# Designing a minibinder for a GIY-YIG nuclease family protein

The target is a bacterial GIY-YIG nuclease family protein.

Target sequence: MKRAWVYILKCSDGTYYTGSTTNIDLRIKEHQLGEGAEWTKKRLPIEVLFTQEMPDEDSAYLAEQKVKKWSGAKKEVLIASDWDLLQYLAKKLAFRMKK

Starting binder sequence: SLFEEYKEYFDKEMLKILIEMVEFLEKGKTQIEFMFYVLDKNDNDDADYYLIILLFFEEFKNYSKEDKKKYKEEFKKLLQ

Predicted complex (target, then binder):
């Protein structure tokens, strides 16, 4: 099976770009060089916020189609799950929520 | 415990999600598999709601099989 990824970029205007690819390293470089999508080309620099390897190409594409429709708030939750931000965000939650 | 700290914030929908969380953990599913499932299934647009659920997933990941089962029954009791 071919390796595949779903990913989220933050564009220079604060918007999110969601995509999928079979070569994540190459695709990120294309976006960074302005050779990716029209949306990201016009909104450089981009920041890679989330990448996730999927079981196959179909799974990566389905994930892309779902994630691109999600609100910014939902995308931010997914981004937070990619690294150990849970402790950081848990501190934020405890501060905001009454105990 | 995390349960005692957040118990008063549970609504019925969150309790259903927490029961599913335990089931995902029992099946050896990953955090990312569970979060894709939850975020796609639910219409709640409050990030804090999902972050509470993530906190529970990370906490329960290290619980014994016995404790996971115990808390699943506690969630079910609160749902009824």
């Amino acid at each position: 099976m071919k390796r595949a990824w779903v990913y989220i970029l933050k564009c220079s205007d604060g918007t999110y770009y969601t995509g999928s690819t079979t070569n994540i390293d190459l695709r990120i470089k294309e976006h960074q060089l302005g050779e990716g999508a029209e949306w990201t080309k016009k909104r450089l620099p981009i920041e890679v916020l989330f990448t996730q390897e999927m079981p196959d190409e179909d799974s990566a594409y389905l994930a892309e189609q779902k994630v691109k429709k999600w609100s910014g708030a939902k995308k931010e939750v997914l981004i937070a799950s990619d690294w150990d931000l849970l402790q950081y965000l848990a501190k934020k939650l405890a501060f905001r929520m009454k105990k | 415990s995390l349960f005692e700290e957040y118990k008063e914030y549970f609504d019925k929908e969150m309790l259903k999600i927490l029961i599913e969380m335990v089931e995902f953990l029992e099946k050896g599913k990953t955090q990312i598999e569970f979060m894709f499932y939850v975020l796609d299934k639910n219409d709640n647009d409050d990030a804090d709601y999902y972050l509470i659920i993530l906190l529970f997933f990370e906490e329960f990941k290290n619980y014994s099989k016995e404790d996971k089962k115990k808390y699943k029954e506690e969630f079910k009791k609160l749902l009824q």

All structures and binding effects described here are computed, not measured.

## Step 1: L51F and L54Q

The starting design is our first template. In its helix 4, Leu51 rests against target Leu89 and Leu93, and Leu54 against target Leu86.

Introducing L51F and L54Q leaves predicted binding about unchanged, so the template stays. Phe51 meets target Val77, Ala80, Leu86 and Leu89, and Gln54 still reaches target Leu86, but binder Tyr6 leaves target Met97. Gains and losses may cancel.

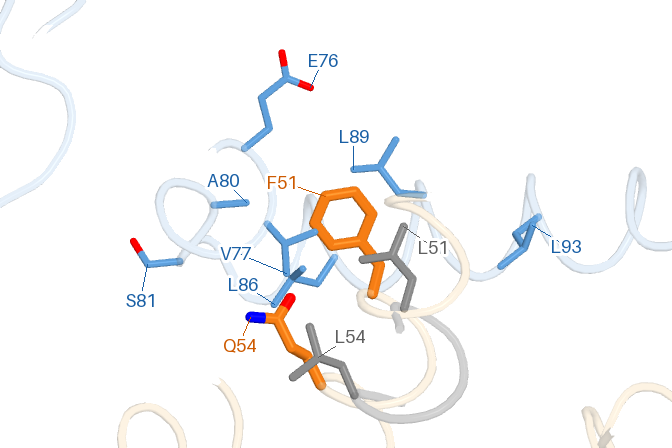
L51F and L54Q, with old side chains gray, new ones orange, and target residues, including Val77, Leu86 and Leu89, blue. Only one of the repeated predictions is pictured each time, with dashes for its possible hydrogen bonds; some don't hold up in repeat predictions, and the text doesn't count them.

## Step 2: D45N and D48Q

Binder Asp45, in a loop, hydrogen-bonds to target Ser71. Asp48, in helix 4, touches target Leu93 and forms a salt bridge with target Arg96.

Relative to the template, predicted binding deteriorates. The new amides keep the Ser71 and Leu93 contacts, but the salt bridge disappears. Removing negative charge near a basic residue is the likely cost.

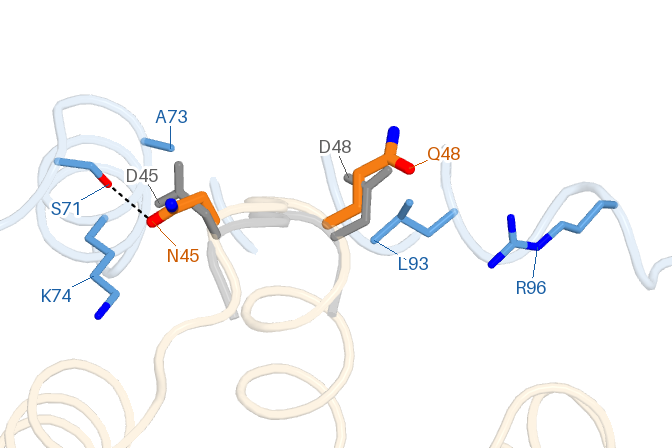
D45N and D48Q with target Ser71, Leu93 and Arg96.

## Step 3: N44S and Y49M

Binder loop residue Asn44 only grazes target Lys74, and Tyr49 in helix 4 has no lasting target contact.

This pair is predicted to outperform the template and replaces it. Neither new residue adds a contact, although binder Tyr6 trades its packing on target Met97 for a hydrogen bond to the backbone of target Ala90. Contacts at the mutated sites do not explain the gain.

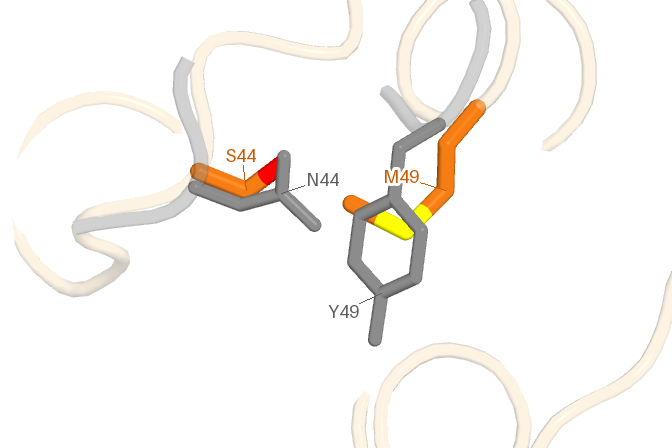
N44S and Y49M, with no target residue near enough to draw.

## Step 4: D40H and L51M

Binder Asp40, in helix 3, lies against target Lys66 and Trp70, with a salt bridge to the first and a hydrogen bond to the second. Leu51 touches target Val77, Leu86 and Leu89.

In the prediction, this mutant looks like a large step backward. The binder shifts, bringing His40 to target Pro55 and Ser59, and Met51 to target Trp70, Lys74 and Val77. Losing the aspartate may release a polar anchor, though Met51 could also contribute.

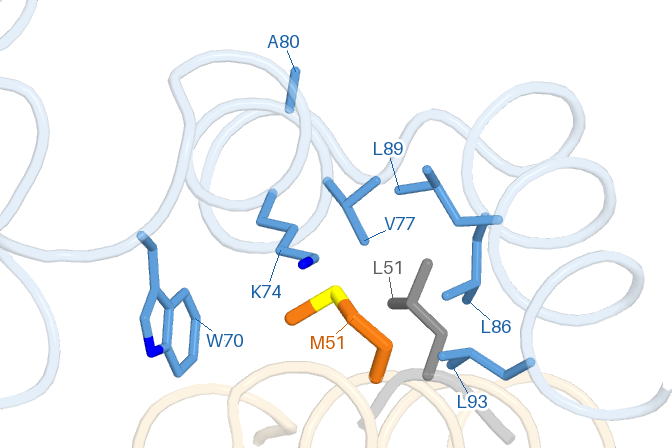
L51M with target Trp70, Lys74, Val77, Leu86 and Leu89.

## Step 5: L39I and L54G

Binder Leu39, in helix 3, nestles among target Trp70, Lys74 and Val77, with a backbone hydrogen bond to that lysine. Leu54 touches target Leu86.

With these mutations, affinity is expected to fall sharply. Ile39 keeps the same partners, but Gly54 loses contact and the binder moves. Both β-branched isoleucine and flexible glycine suit a helix less well than leucine, which may unsettle the binding surface.

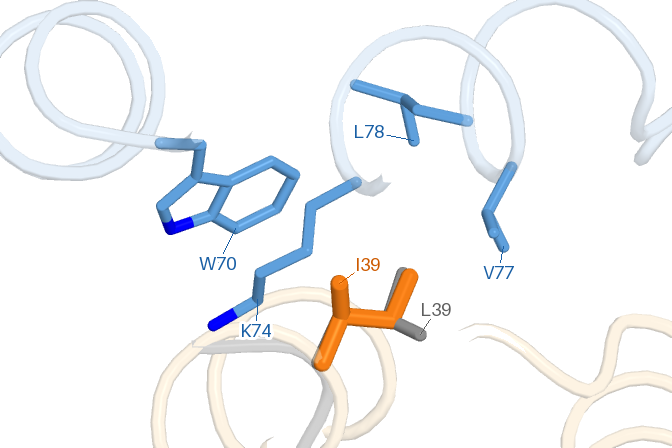
L39I with target Trp70, Lys74 and Val77, the old binder overlaid on the new pose.

## Step 6: I32N, D40W, Y50F and I52M

In binder helix 3, Ile32 touches target Gln52, and Asp40 holds target Lys66 and Trp70. In helix 4, Tyr50 lies against target Lys74 and Val77, while Ile52 has no consistent partner.

The set greatly weakens predicted binding. Asn32 meets target Phe50 and Met52 reaches target Ala90 and Leu93, while binder Phe50 keeps only target Val77. Trp40 touches target Ala63 and Lys66 but cannot form a salt bridge. The new packing probably fails to repay that loss, though no mutation is isolated.

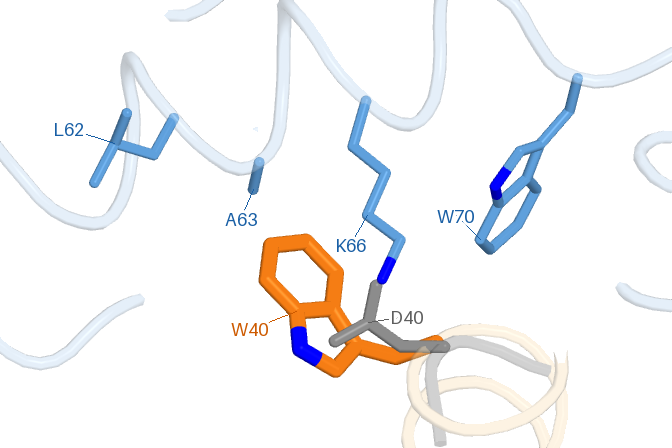
D40W with target Ala63, Lys66 and Trp70, the old binder overlaid on the new pose.

## Step 7: E8K and L39A

Binder Glu8, in helix 1, makes no regular target contact, whereas Leu39 fits against target Trp70, Lys74 and Val77.

Compared with the template, computed binding deteriorates severely, and the binder cannot be placed reliably. Alanine is probably too short to fill the leucine's space, although the charge reversal may matter too.

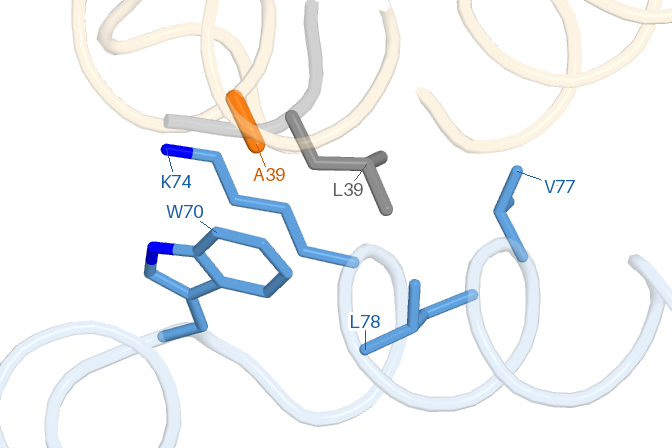
L39A with target Trp70, Lys74, Val77 and Leu78.

## Step 8: Y50R and E59V

Both sites lie in binder helix 4. Tyr50 covers target Lys74 and Val77, and Glu59 has no stable partner on the target.

The pair underperforms the template in the prediction. The binder repositions, with Arg50 hydrogen-bonding to target Ser81 and Val59 touching target Ala94. An aromatic ring probably suits valine and the hydrocarbon stem of lysine better than a positive arginine does.

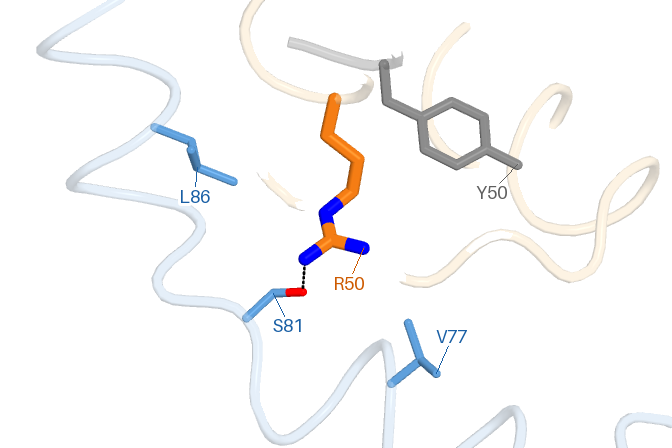
Y50R with target Val77, Ser81 and Leu86, the old binder overlaid on the new pose.

## Step 9: Y9F, M35K, D43K and K70Y

Binder Tyr9 (helix 1) touches target Met97, and Met35 (helix 3) touches target Leu78 and Ser81. Loop residue Asp43 brushes target Lys74, while binder Lys70 (helix 5) makes no lasting contact.

This mutant looks like an improvement in predicted binding and becomes the template. Phe9 meets target Arg96, and Lys35 both packs against target Leu78 and hydrogen-bonds to its backbone. Lys43 and Tyr70 add no contacts. Lysine's greasy stem and hydrogen-donating tip plausibly help at position 35, but the credit belongs to the set.

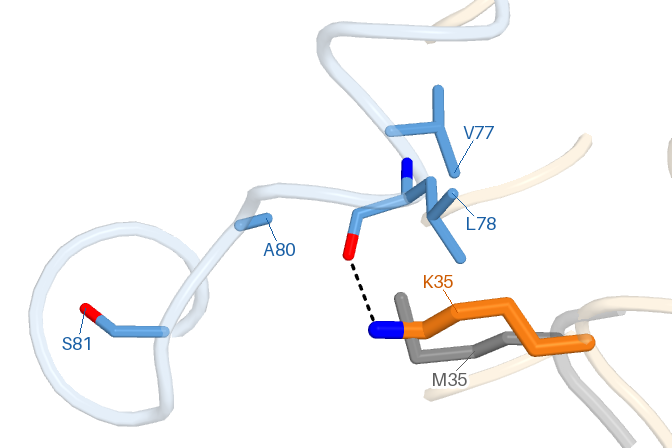
M35K with target Val77, Leu78, Ala80 and Ser81.

## Step 10: D40L and Y50W

Binder Asp40 makes polar bonds to target Lys66 and Trp70, and Tyr50 leans on target Lys74 and Val77.

With this pair, predicted affinity drops steeply, and no dependable binding arrangement emerges. Leucine cannot make the aspartate's side-chain bonds, a likely cause given steps 4 and 6. The larger ring at position 50 may add strain.

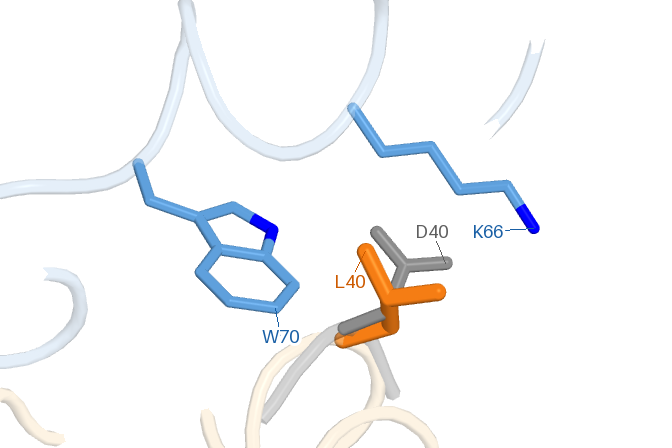
D40L with target Lys66 and Trp70, the variant overlaid on the earlier design's pose.

## Step 11: K35W and A47F

Binder Lys35 bonds to the backbone of target Leu78, while Ala47 in helix 4 scarcely reaches target Val77.

These mutations weaken modelled binding greatly. Both rings touch target Val77, and Phe47 also meets target Glu76, but the lysine's hydrogen bond is gone. Added aromatic bulk seems a poor substitute for a well-placed donor.

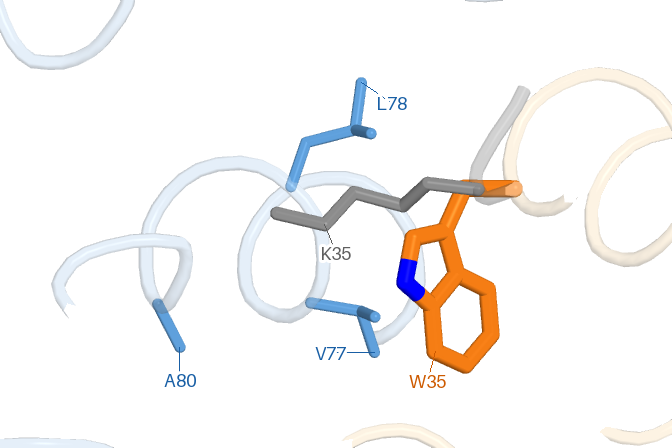
K35W with target Val77, Leu78 and Ala80.

## Step 12: E5R and F36S

Binder Glu5, in helix 1, makes a backbone hydrogen bond with target Arg96. Phe36, in helix 3, sits among target Phe50, Ala63, Val67, Trp70 and Leu78.

Relative to the template, predicted binding deteriorates drastically, leaving the binder's placement uncertain. A small, polar serine presumably cannot cover this hydrophobic patch, and Arg5 may also repel target Arg96.

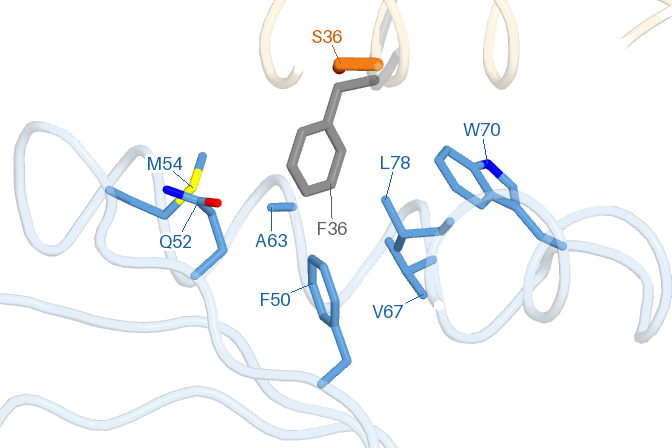
F36S with target Phe50, Val67, Trp70 and Leu78, the variant overlaid on the earlier design's pose.

## Step 13: Y6F and L51K

Binder Tyr6, in helix 1, now only skims target Leu89 and Arg96. Leu51 touches target Val77, Leu85 and Tyr88.

The pair outperforms the template in computed binding and is carried forward. Phe6 settles against target Leu89, as does binder Leu2, while Lys51 retains target Leu85 and Tyr88. New hydrogen bonds join binder Gln31 to target Asp82, and binder Lys35 to the backbone of target Val77. Closer seating of helices 1 and 3 may explain the gain, though the mutations' shares are unknown.

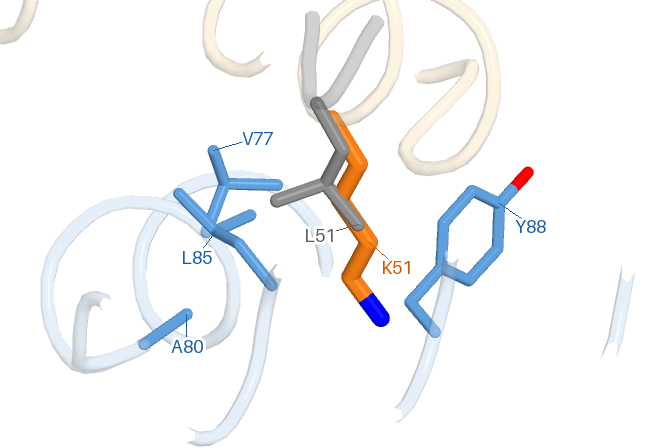
L51K with target Val77, Ala80, Leu85 and Tyr88.

## Step 14: L2I, K35R, F36Y and K43T

Binder Leu2 touches target Leu89, and Lys35 bonds to the backbone of target Val77, Leu78 and Ala80. Phe36 contacts target Phe50, Met54, Val67 and Leu78, while Lys43 grazes target Lys74.

As modelled, this mutant looks like a major setback. Ile2 loses contact, Arg35 packs without the backbone bonds, and Tyr36 touches target Val67, Trp70 and Leu78. Thr43 remains marginal. Arginine's broad tip may fit poorly, and tyrosine's hydroxyl may be costly in a hydrophobic site.

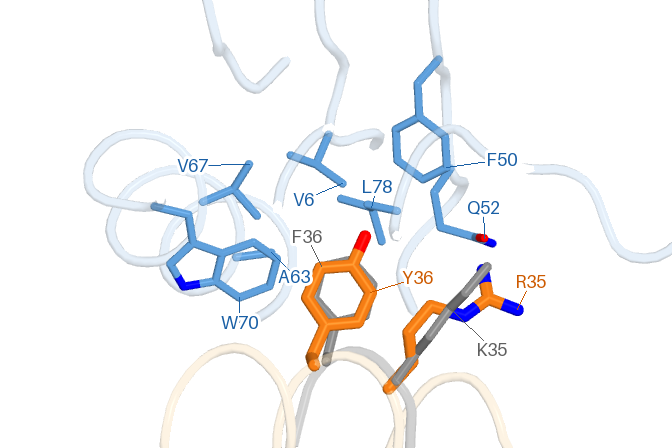
F36Y and K35R with target Phe50, Val67, Trp70 and Leu78.

## Step 15: L39F and N42Q

Binder Leu39 sits among target Trp70, Lys74, Val77 and Leu78. Both it and loop residue Asn42 make backbone hydrogen bonds with target Lys74.

With these mutations, affinity is predicted to decrease greatly, and no trustworthy placement results. Phenylalanine may be too bulky for the site, although an effect of Gln42 cannot be excluded.

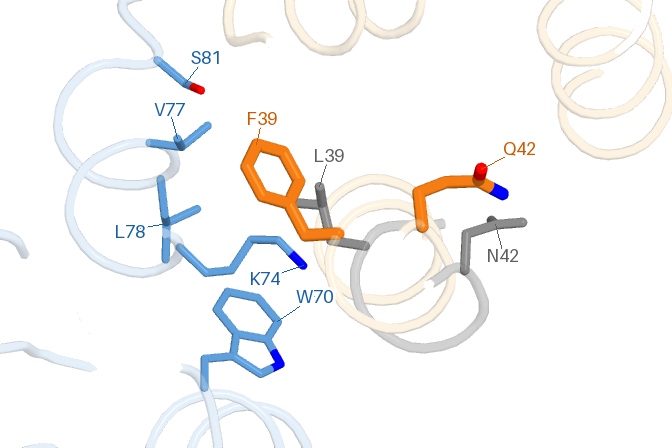
L39F and N42Q with target Trp70, Lys74, Val77 and Leu78.

## Step 16: D48T and L54F

Binder Asp48 now packs against and hydrogen-bonds to target Tyr88. Leu54 lightly brushes target Val77 and Leu85.

The pair markedly weakens predicted binding, falling far below the template. Thr48 keeps the aspartate's contacts and Phe54 reaches target Val77. However, binder Lys35 loses its bonds to target Val77 and Leu78, and binder Leu55 leaves target Tyr88. The ring may displace its neighbors, and the lost charge may matter, as in step 2.

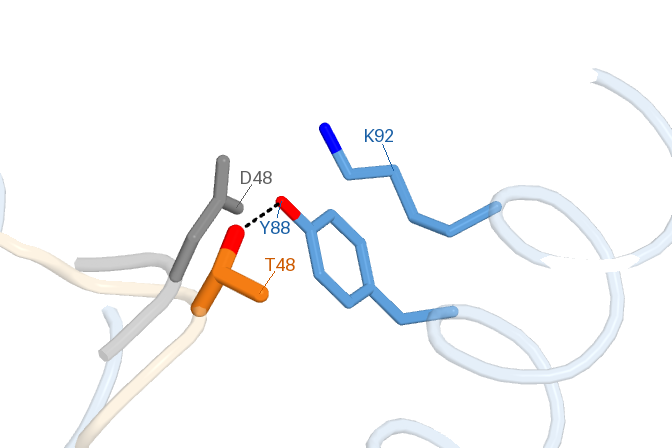
D48T with target Tyr88 and Lys92.

## Step 17: L39M and N42E

Binder Leu39 contacts target Trp70, Lys74, Val77 and Leu78, and Asn42 has its backbone bond with that lysine.

Against the template, predicted binding deteriorates sharply. The backbone bonds survive, but Met39 no longer packs against target Lys74, and binder Leu2, Gln31 and Ile32 lose contacts while others appear. Leucine's shape probably matters beyond its hydrophobicity, though Glu42 may share the cost.

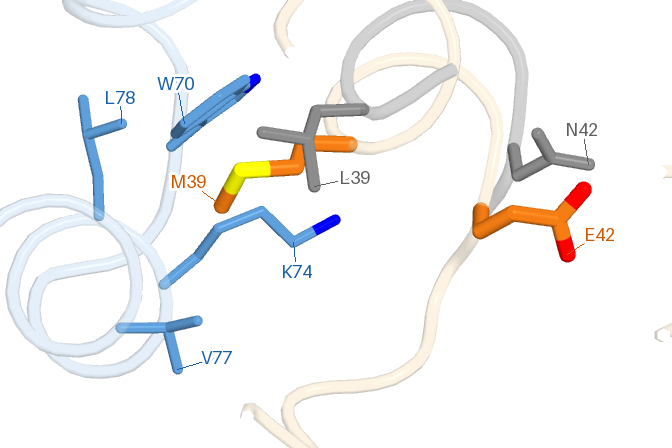
L39M and N42E with target Trp70, Lys74, Val77 and Leu78.

## What the target wants from a binder

The best design is the template from step 13, carrying Y6F, Y9F, M35K, D43K, N44S, Y49M, L51K and K70Y. It is predicted to bind far better than the start, with a confidently modelled interface.

Final binder sequence: SLFEEFKEFFDKEMLKILIEMVEFLEKGKTQIEFKFYVLDKNKSDDADMYKIILLFFEEFKNYSKEDKKYYKEEFKKLLQ

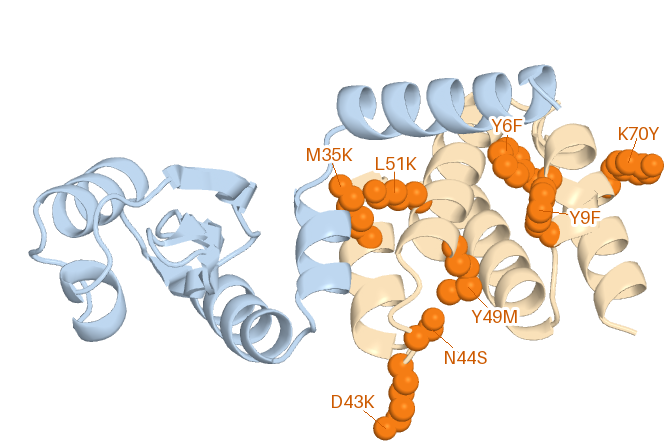
The final complex, with the target pale blue, the binder pale orange, and side chains that differ from the start as orange spheres.

Because mutations always come in groups, preferences at single positions are inferences. The predictions favor an interface built on binder helix 3: Phe36 on the hydrophobic patch around target Phe50, Val67 and Leu78; Leu39 among target Trp70, Lys74 and Val77; Asp40 paired with target Lys66 and Trp70; and Lys35 donating hydrogen bonds to the target backbone around Leu78.

Around this core, they favor binder Tyr50 against target Lys74 and Val77, aspartates at binder positions 45 and 48, and nonpolar Leu2 and Phe6 against target Leu89. Binder position 51 accommodates lysine beside target Leu85 and Tyr88.

The predictions disfavor designs that remove the charge at binder position 40, reshape Leu39, put a hydroxyl at 36, enlarge Lys35, or place glycine or phenylalanine at 54. Extra packing elsewhere does not appear to make up for disturbing the core.